# Tuning a Minibinder Against a Bacterial Zinc-Binding Protein

An isoleucine flanked by glycines sits in a loop of the target, a zinc-binding protein from the Terrabacteria group, and faces a 64-residue helical minibinder. All structures and outcomes here are computed predictions, with no binding measured.

Target sequence: MDDRKVYVIPCSGIGKATASVGREATYRVVEDERPGCADTICLGLLTLGDEEAEAKLQEADVITIDGCAKDCARKNVEASGKPPTISHRVHDYLKEHRDLKPETVLDIGEGGRKLADVIAADIAEEIDELRNECGDPCAGEDE

Starting binder, the first incumbent: SMPRYLREPFELVKIVAKKLGRKLSDKEIERILKKVIEKFEDYEYPTIEEVIKEIIRIIKNRLF

The predicted pose of the binder on its target:
Amino acid sequence: MDDRKVYVIPCSGIGKATASVGREATYRVVEDERPGCADTICLGLLTLGDEEAEAKLQEADVITIDGCAKDCARKNVEASGKPPTISHRVHDYLKEHRDLKPETVLDIGEGGRKLADVIAADIAEEIDELRNECGDPCAGEDE
Amino acid sequence: SMPRYLREPFELVKIVAKKLGRKLSDKEIERILKKVIEKFEDYEYPTIEEVIKEIIRIIKNRLF
Repeated sequence: MDDRKVYVIPCSGIGKATASVGREATYRVVEDERPGCADTICLGLLTLGDEEAEAKLQEADVITIDGCAKDCARKNVEASGKPPTISHRVHDYLKEHRDLKPETVLDIGEGGRKLADVIAADIAEEIDELRNECGDPCAGEDE
Repeated sequence: SMPRYLREPFELVKIVAKKLGRKLSDKEIERILKKVIEKFEDYEYPTIEEVIKEIIRIIKNRLF
């Protein structure tokens, strides 16, 4: 039944480049760093009450990434039935990496891509820890 | 052509259009997405609810 994927859910914000950074970090994890161990869904499905999307999250660890202090990803995951396991804000990473400034929502630039890489590395390690705790580590063949 | 970090917002527009009974071409979805981005580019951080409301407004009023 449960293949123990960790769901990484960025906010769908499109007014600020930080939201795009969060989405890039998500795809970096899901497609590049931990394929098969992590997945994502469109946050708007939770906002709109999609039953299939809500059901997927009930059985999984969830990591949210928000591009602003309104915490839409965290709050919508909470509203769907349970709090996320871990929540991140892109702004906290910006404070630690002042030289990695994203450019625009349409083109985050080299700074935005590097910032997304930093965030993705943390999330990949979190995924490894969460899956190890459940006795279902990511497949070692990707190492 | 579209960076992967815009795929989710593209999908959001598609999901909203489907709920309104509309099947839009990819080109129409891209135009809507661009208008929503332009609406919020220089303002406070919109909530996902505000983004969805704007998508609905654009589709219902055929502003794309």

## Mutant 1

Problem: Could Glu41 to Val, in helix 2, tighten the binder's hold on the target?

Solution: No, the predicted hold stays similar. Glutamate only grazes target Gly15 and valine finds no lasting partner, so little changes. Glu41 stays.

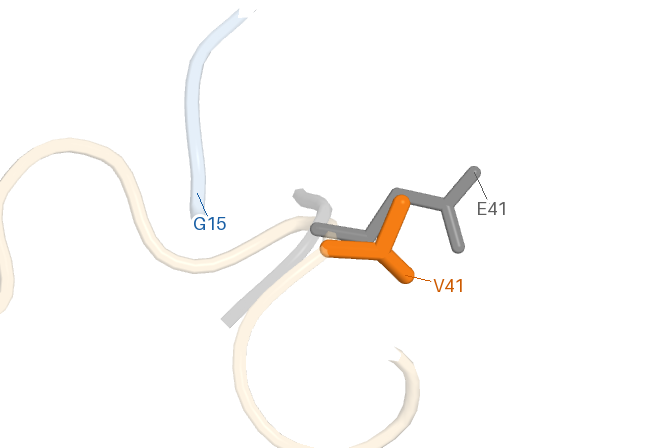
Glu41 to Val beside target Gly15, with the old side chain gray, the new one orange and the target blue. Throughout, dashed lines are the polar contacts of just the one model drawn; a bond that most other predictions lack is treated as absent in the text.

## Mutant 2

Problem: If we introduce Pro9 to Gln in helix 1, should we expect improvement?

Solution: No, expect a decline. Glutamine keeps proline's contacts with target Ile14 and Arg23, adding hydrogen bonds to Arg23 and the Ser12 backbone. These may not compensate for losing a compact, rigid ring. Pro9 stays.

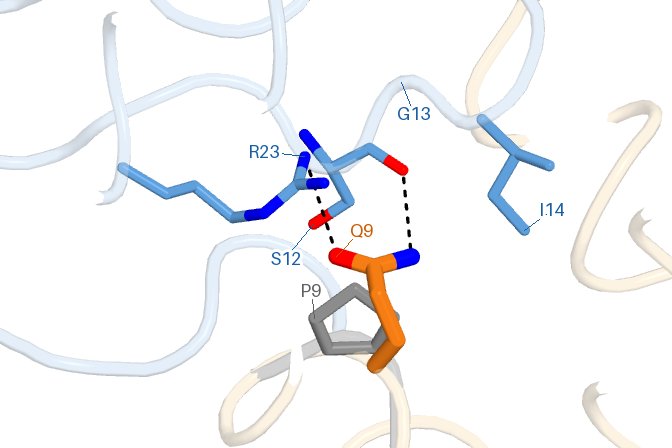
Pro9 to Gln with target Ser12, Ile14 and Arg23.

## Mutant 3

Problem: Is Leu12 to Lys, in helix 1, an improvement or a regression from the incumbent?

Solution: A predicted regression. Leucine rests against target Cys42, whereas lysine hydrogen-bonds to target Ser12. Trading nonpolar packing for a charge may be costly, and binder Arg4 also ends up near the like-charged target Arg28. Leu12 stays.

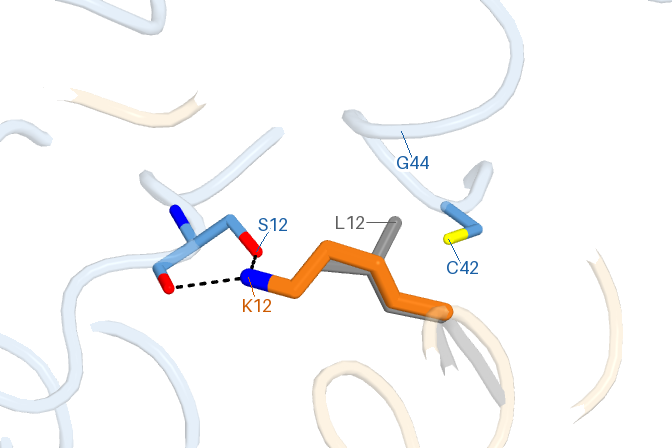
Leu12 to Lys with target Ser12, Cys42 and Gly44.

## Mutant 4

Problem: Is combining Pro9 to Tyr and Ile15 to Phe (helix 1) with Glu49 to Met and Ile52 to Met (helix 3) deleterious to binding?

Solution: Yes, severely so in the prediction. Tyr9 reaches target Ser12 and Ile14 but leaves Arg23, while the other mutated positions lose target Cys42, Leu45, Thr47 and Leu48. The binder shifts, and its Glu8 loses its hydrogen bonds. No single mutation can be blamed, and none is kept.

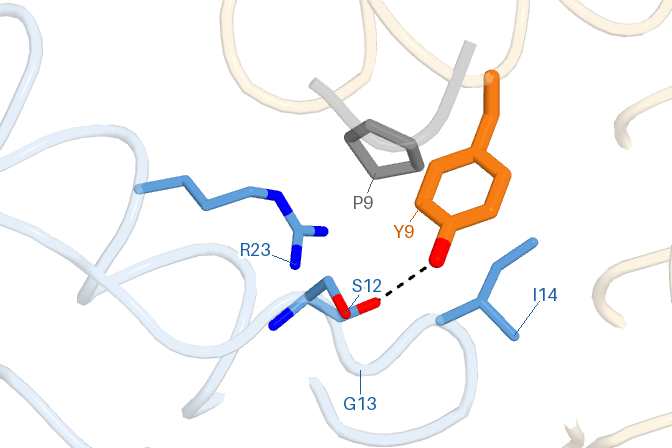
Pro9 to Tyr with target Ser12, Ile14 and Arg23.

## Mutant 5

Problem: Could Arg4 to Asn, in helix 1, give a tighter hold?

Solution: No, the modelled hold is looser. Arginine lies against target Tyr27 and forms salt bridges with target Glu24, Glu31 and Asp32. Short, neutral asparagine forfeits those bridges, which likely explains the decline. Arg4 stays.

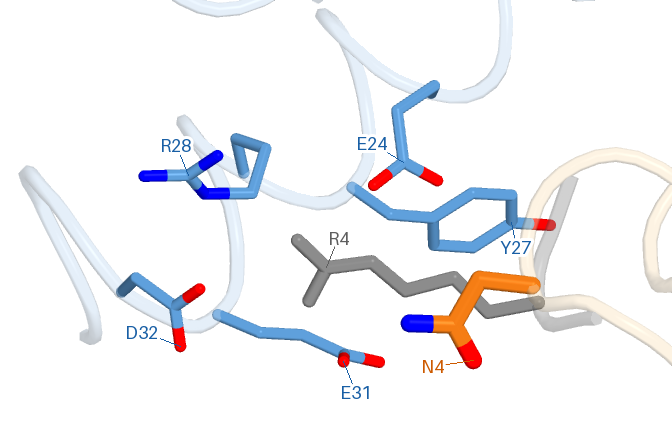
Arg4 to Asn with target Glu24, Tyr27, Glu31 and Asp32.

## Mutant 6

Problem: Should we expect Phe40 to Leu, in helix 2, to improve the binder?

Solution: No, expect no meaningful change. Both side chains merely brush the target loop around Gly15, and new contacts from binder Glu44 and Pro46 bring no evident benefit. Phe40 stays.

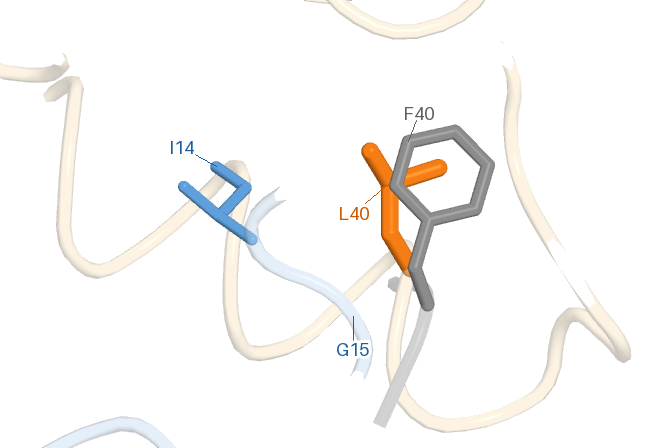
Phe40 to Leu with target Ile14 and Gly15.

## Mutant 7

Problem: Is Pro46 to Asp, in the loop before helix 3, an improvement or a regression?

Solution: A predicted improvement. Proline hardly reaches target Gly15, but aspartate settles against target Gly13 and hydrogen-bonds to the backbone of Ile14 and Gly15. Backbone NH groups suit a carboxylate, which probably outweighs binder Tyr45 losing target Lys16 and Lys70. This mutant becomes the incumbent.

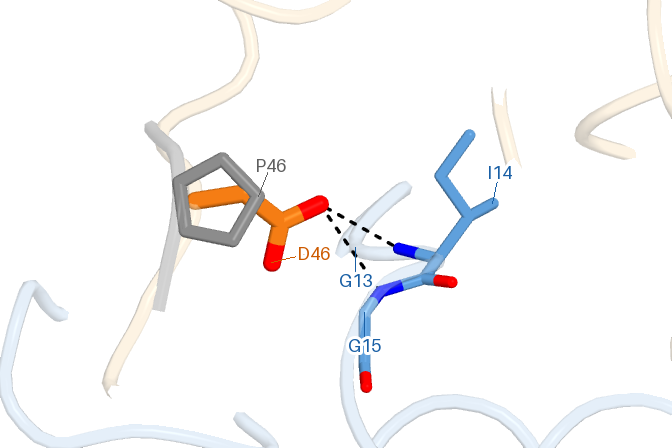
Pro46 to Asp with target Gly13, Ile14 and Gly15.

## Mutant 8

Problem: Is Glu8 to Gln, in helix 1, deleterious to binding?

Solution: No, it is predicted to be advantageous. Glutamate hydrogen-bonds to target Ser12 and the Leu43 backbone. Glutamine instead bonds to target Thr40 and the Ile41 backbone, nestling against Pro10 and Cys42. A neutral amide, able to both donate and accept hydrogen bonds, may fit better here. Gln8 joins the incumbent.

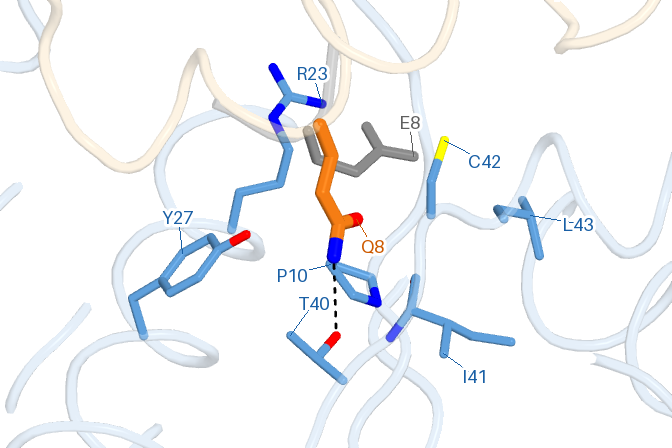
Glu8 to Gln with target Pro10, Thr40, Ile41, Cys42 and Leu43.

## Mutant 9

Problem: Could Thr47 to Asp, in the binder's loop, tighten the hold?

Solution: No, the computed hold is similar. Threonine leans on target Lys70 and Cys72, while aspartate only skims Cys72, suggesting that this packing matters little. The incumbent stands.

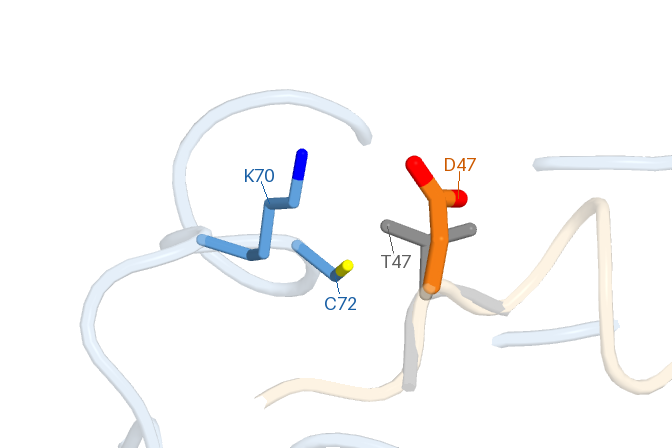
Thr47 to Asp with target Lys70 and Cys72.

## Mutant 10

Problem: If we introduce Lys34 to Leu in helix 2, should the binder improve?

Solution: No, expect little change. Lysine has no stable target contact, and leucine meets target Leu106, perhaps too peripherally to matter. Lys34 stays.

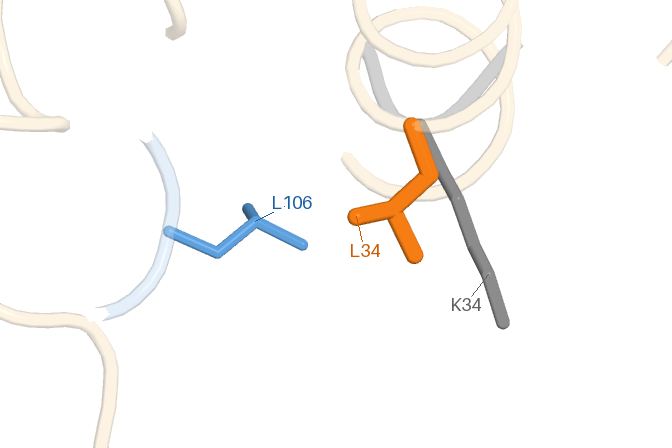
Lys34 to Leu with target Leu106.

## Mutant 11

Problem: Is combining Lys19 to Arg (helix 1), Val36 to Ala (helix 2), Glu44 to Gln and Thr47 to Asp (both loop) an improvement or a regression?

Solution: A predicted improvement. Arg19 and Gln44 hydrogen-bond to the target backbone at Leu48 and Gly15 respectively, where their predecessors made only glancing contact with the target. Asp47 gains a salt bridge to target Lys70, while Ala36 largely withdraws from target Ile14.

Elsewhere, binder Ile37 and Glu41 gain target Val105, and binder Leu12 and Ile15 lose target Cys42. Asp47 alone is neutral and the others are untested singly, so credit belongs to the set. All four join the incumbent.

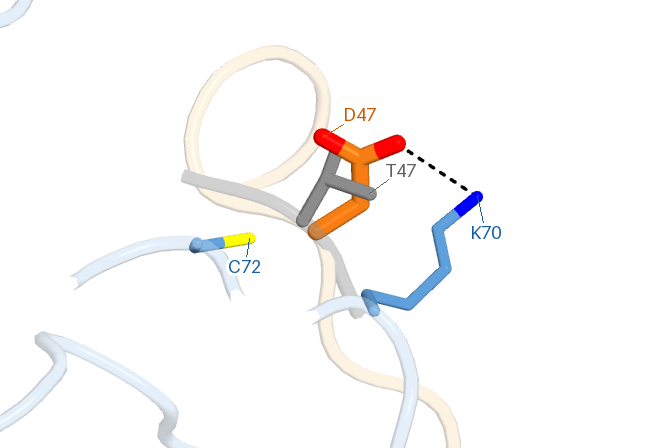
Thr47 to Asp, one of the combined mutations, with target Lys70 and Cys72.

## Mutant 12

Problem: Is Pro9 to Asp, in helix 1, deleterious to binding?

Solution: Yes, the predicted loss is large. Aspartate gains a salt bridge to target Arg23 but abandons Ile14, and binder Glu41 and Gln44 lose their bonds to the target backbone. As with glutamine, polar contacts seem a poor substitute for proline's nonpolar ring. Pro9 stays.

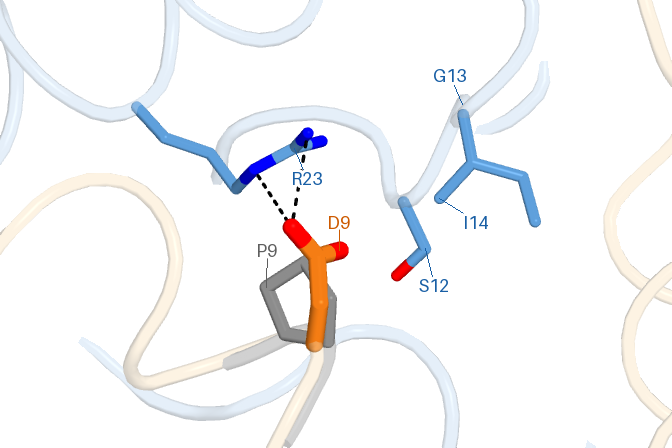
Pro9 to Asp with target Ser12, Ile14 and Arg23.

## Mutant 13

Problem: Could Lys34 to Phe, in helix 2, give a tighter hold?

Solution: No, the predicted hold stays similar. Phenylalanine presses against target Leu106, which lysine only grazes. As with leucine, the added contact brings no clear gain, so Lys34 stays.

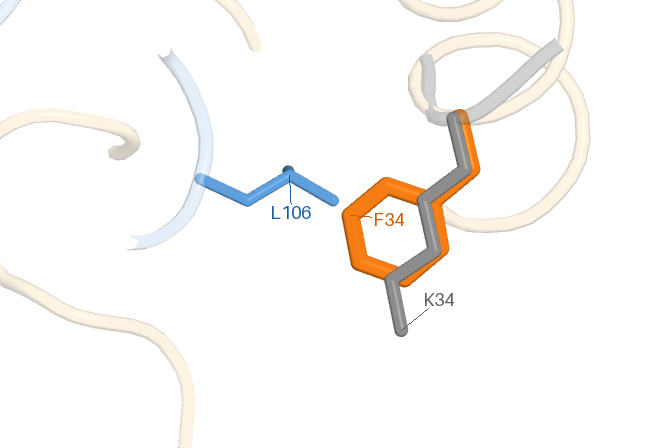
Lys34 to Phe with target Leu106.

## Mutant 14

Problem: Should we expect Phe40 to Leu to improve the present incumbent?

Solution: No, expect no meaningful change. Both helix 2 side chains now sit against target Ile14, so an aromatic ring appears unnecessary. Phe40 stays.

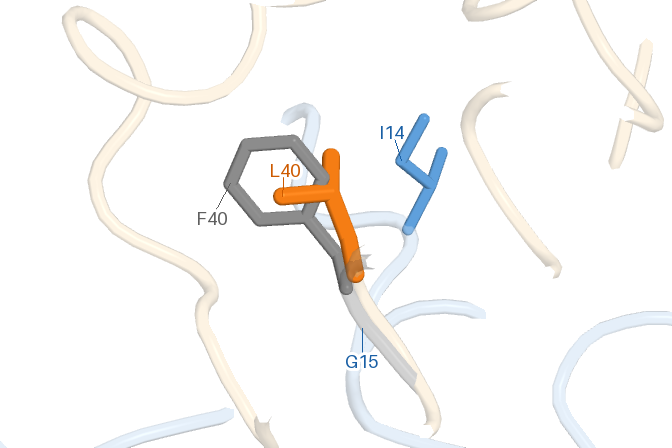
Phe40 to Leu with target Ile14 and Gly15.

## Mutant 15

Problem: Is Tyr5 to Val, in helix 1, an improvement or a regression?

Solution: A predicted regression. Tyrosine spans from the target helix at Ser20, Arg23 and Glu24 to a target loop, hydrogen-bonding to the backbone of Leu106 and Ile108. Valine still touches the helix but loses the loop, presumably for lack of reach and a hydroxyl. Tyr5 stays.

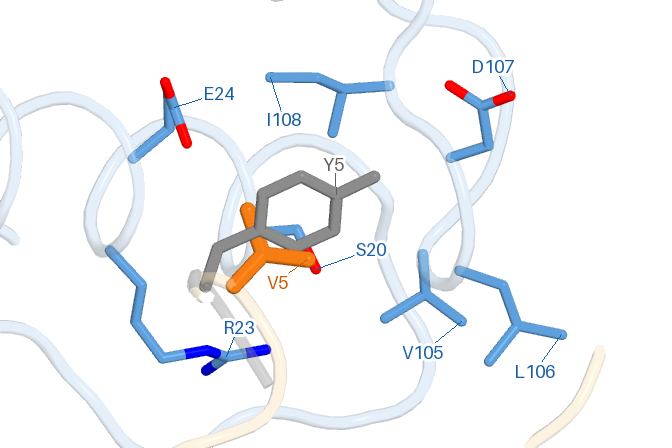
Tyr5 to Val with target Ser20, Arg23, Glu24, Leu106 and Ile108.

## Mutant 16

Problem: Is Ile52 to Tyr, in helix 3, deleterious to binding?

Solution: Yes, it is predicted to be. Tyrosine keeps isoleucine's packing against target Thr47 and Leu48, and adds hydrogen bonds to target Thr47 and the Gly44 backbone. The contacts do not explain the decline. Ile52 stays.

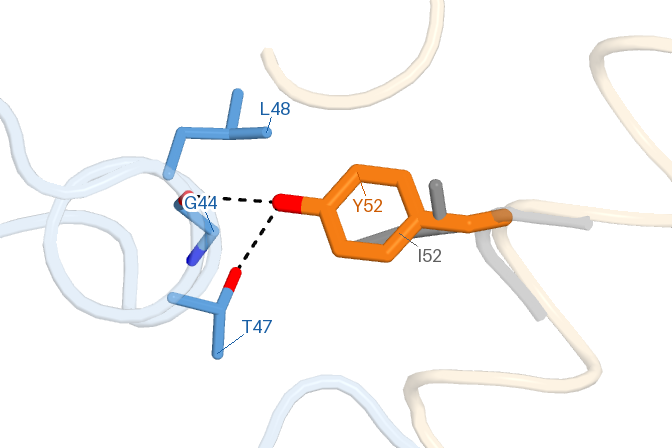
Ile52 to Tyr with target Gly44, Thr47 and Leu48.

## Mutant 17

Problem: Could Arg4 to Phe, in helix 1, tighten the hold?

Solution: No, the predicted hold loosens. Phenylalanine retains contact with target Tyr27 but, like asparagine, loses the salt bridges, suggesting that charge matters here. Arg4 stays.

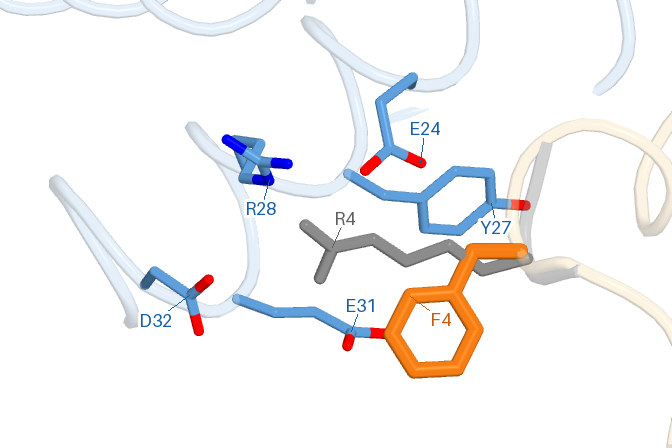
Arg4 to Phe with target Glu24, Tyr27, Glu31 and Asp32.

## What the target wants

The best design is Mutant 11, predicted to bind far better than the start. It carries Glu8 to Gln, Lys19 to Arg, Val36 to Ala, Glu44 to Gln, Pro46 to Asp and Thr47 to Asp.

Final binder: SMPRYLRQPFELVKIVAKRLGRKLSDKEIERILKKAIEKFEDYQYDDIEEVIKEIIRIIKNRLF

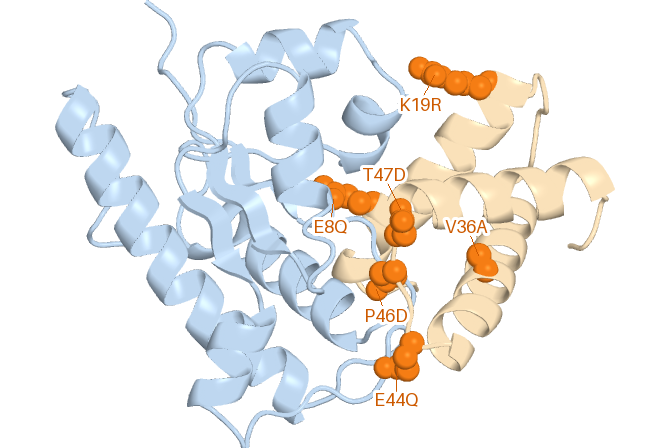
The final complex, with the target pale blue, the binder pale orange and side chains that differ from the start as orange spheres.

In binder helix 1, the predictions favor a long, positive Arg4 facing the target's acidic patch, Tyr5 spanning helix and loop, a neutral amide at position 8, and compact Pro9 against target Ile14. In the binder's loop, they favor Asp46 bonding to the target backbone from Ile14 to Lys16. In helix 3, they prefer isoleucine to tyrosine at position 52. Binder Arg19, Ala36, Gln44 and Asp47 are favored as a group.

The predictions argue against removing the charge at binder position 4, shortening Tyr5, making position 9 polar or placing lysine at 12. The hydrophobic replacements tried at 34, 40 and 41 bring no clear gain, and extra hydrogen bonds are no guarantee of improvement where a nonpolar side chain already fits.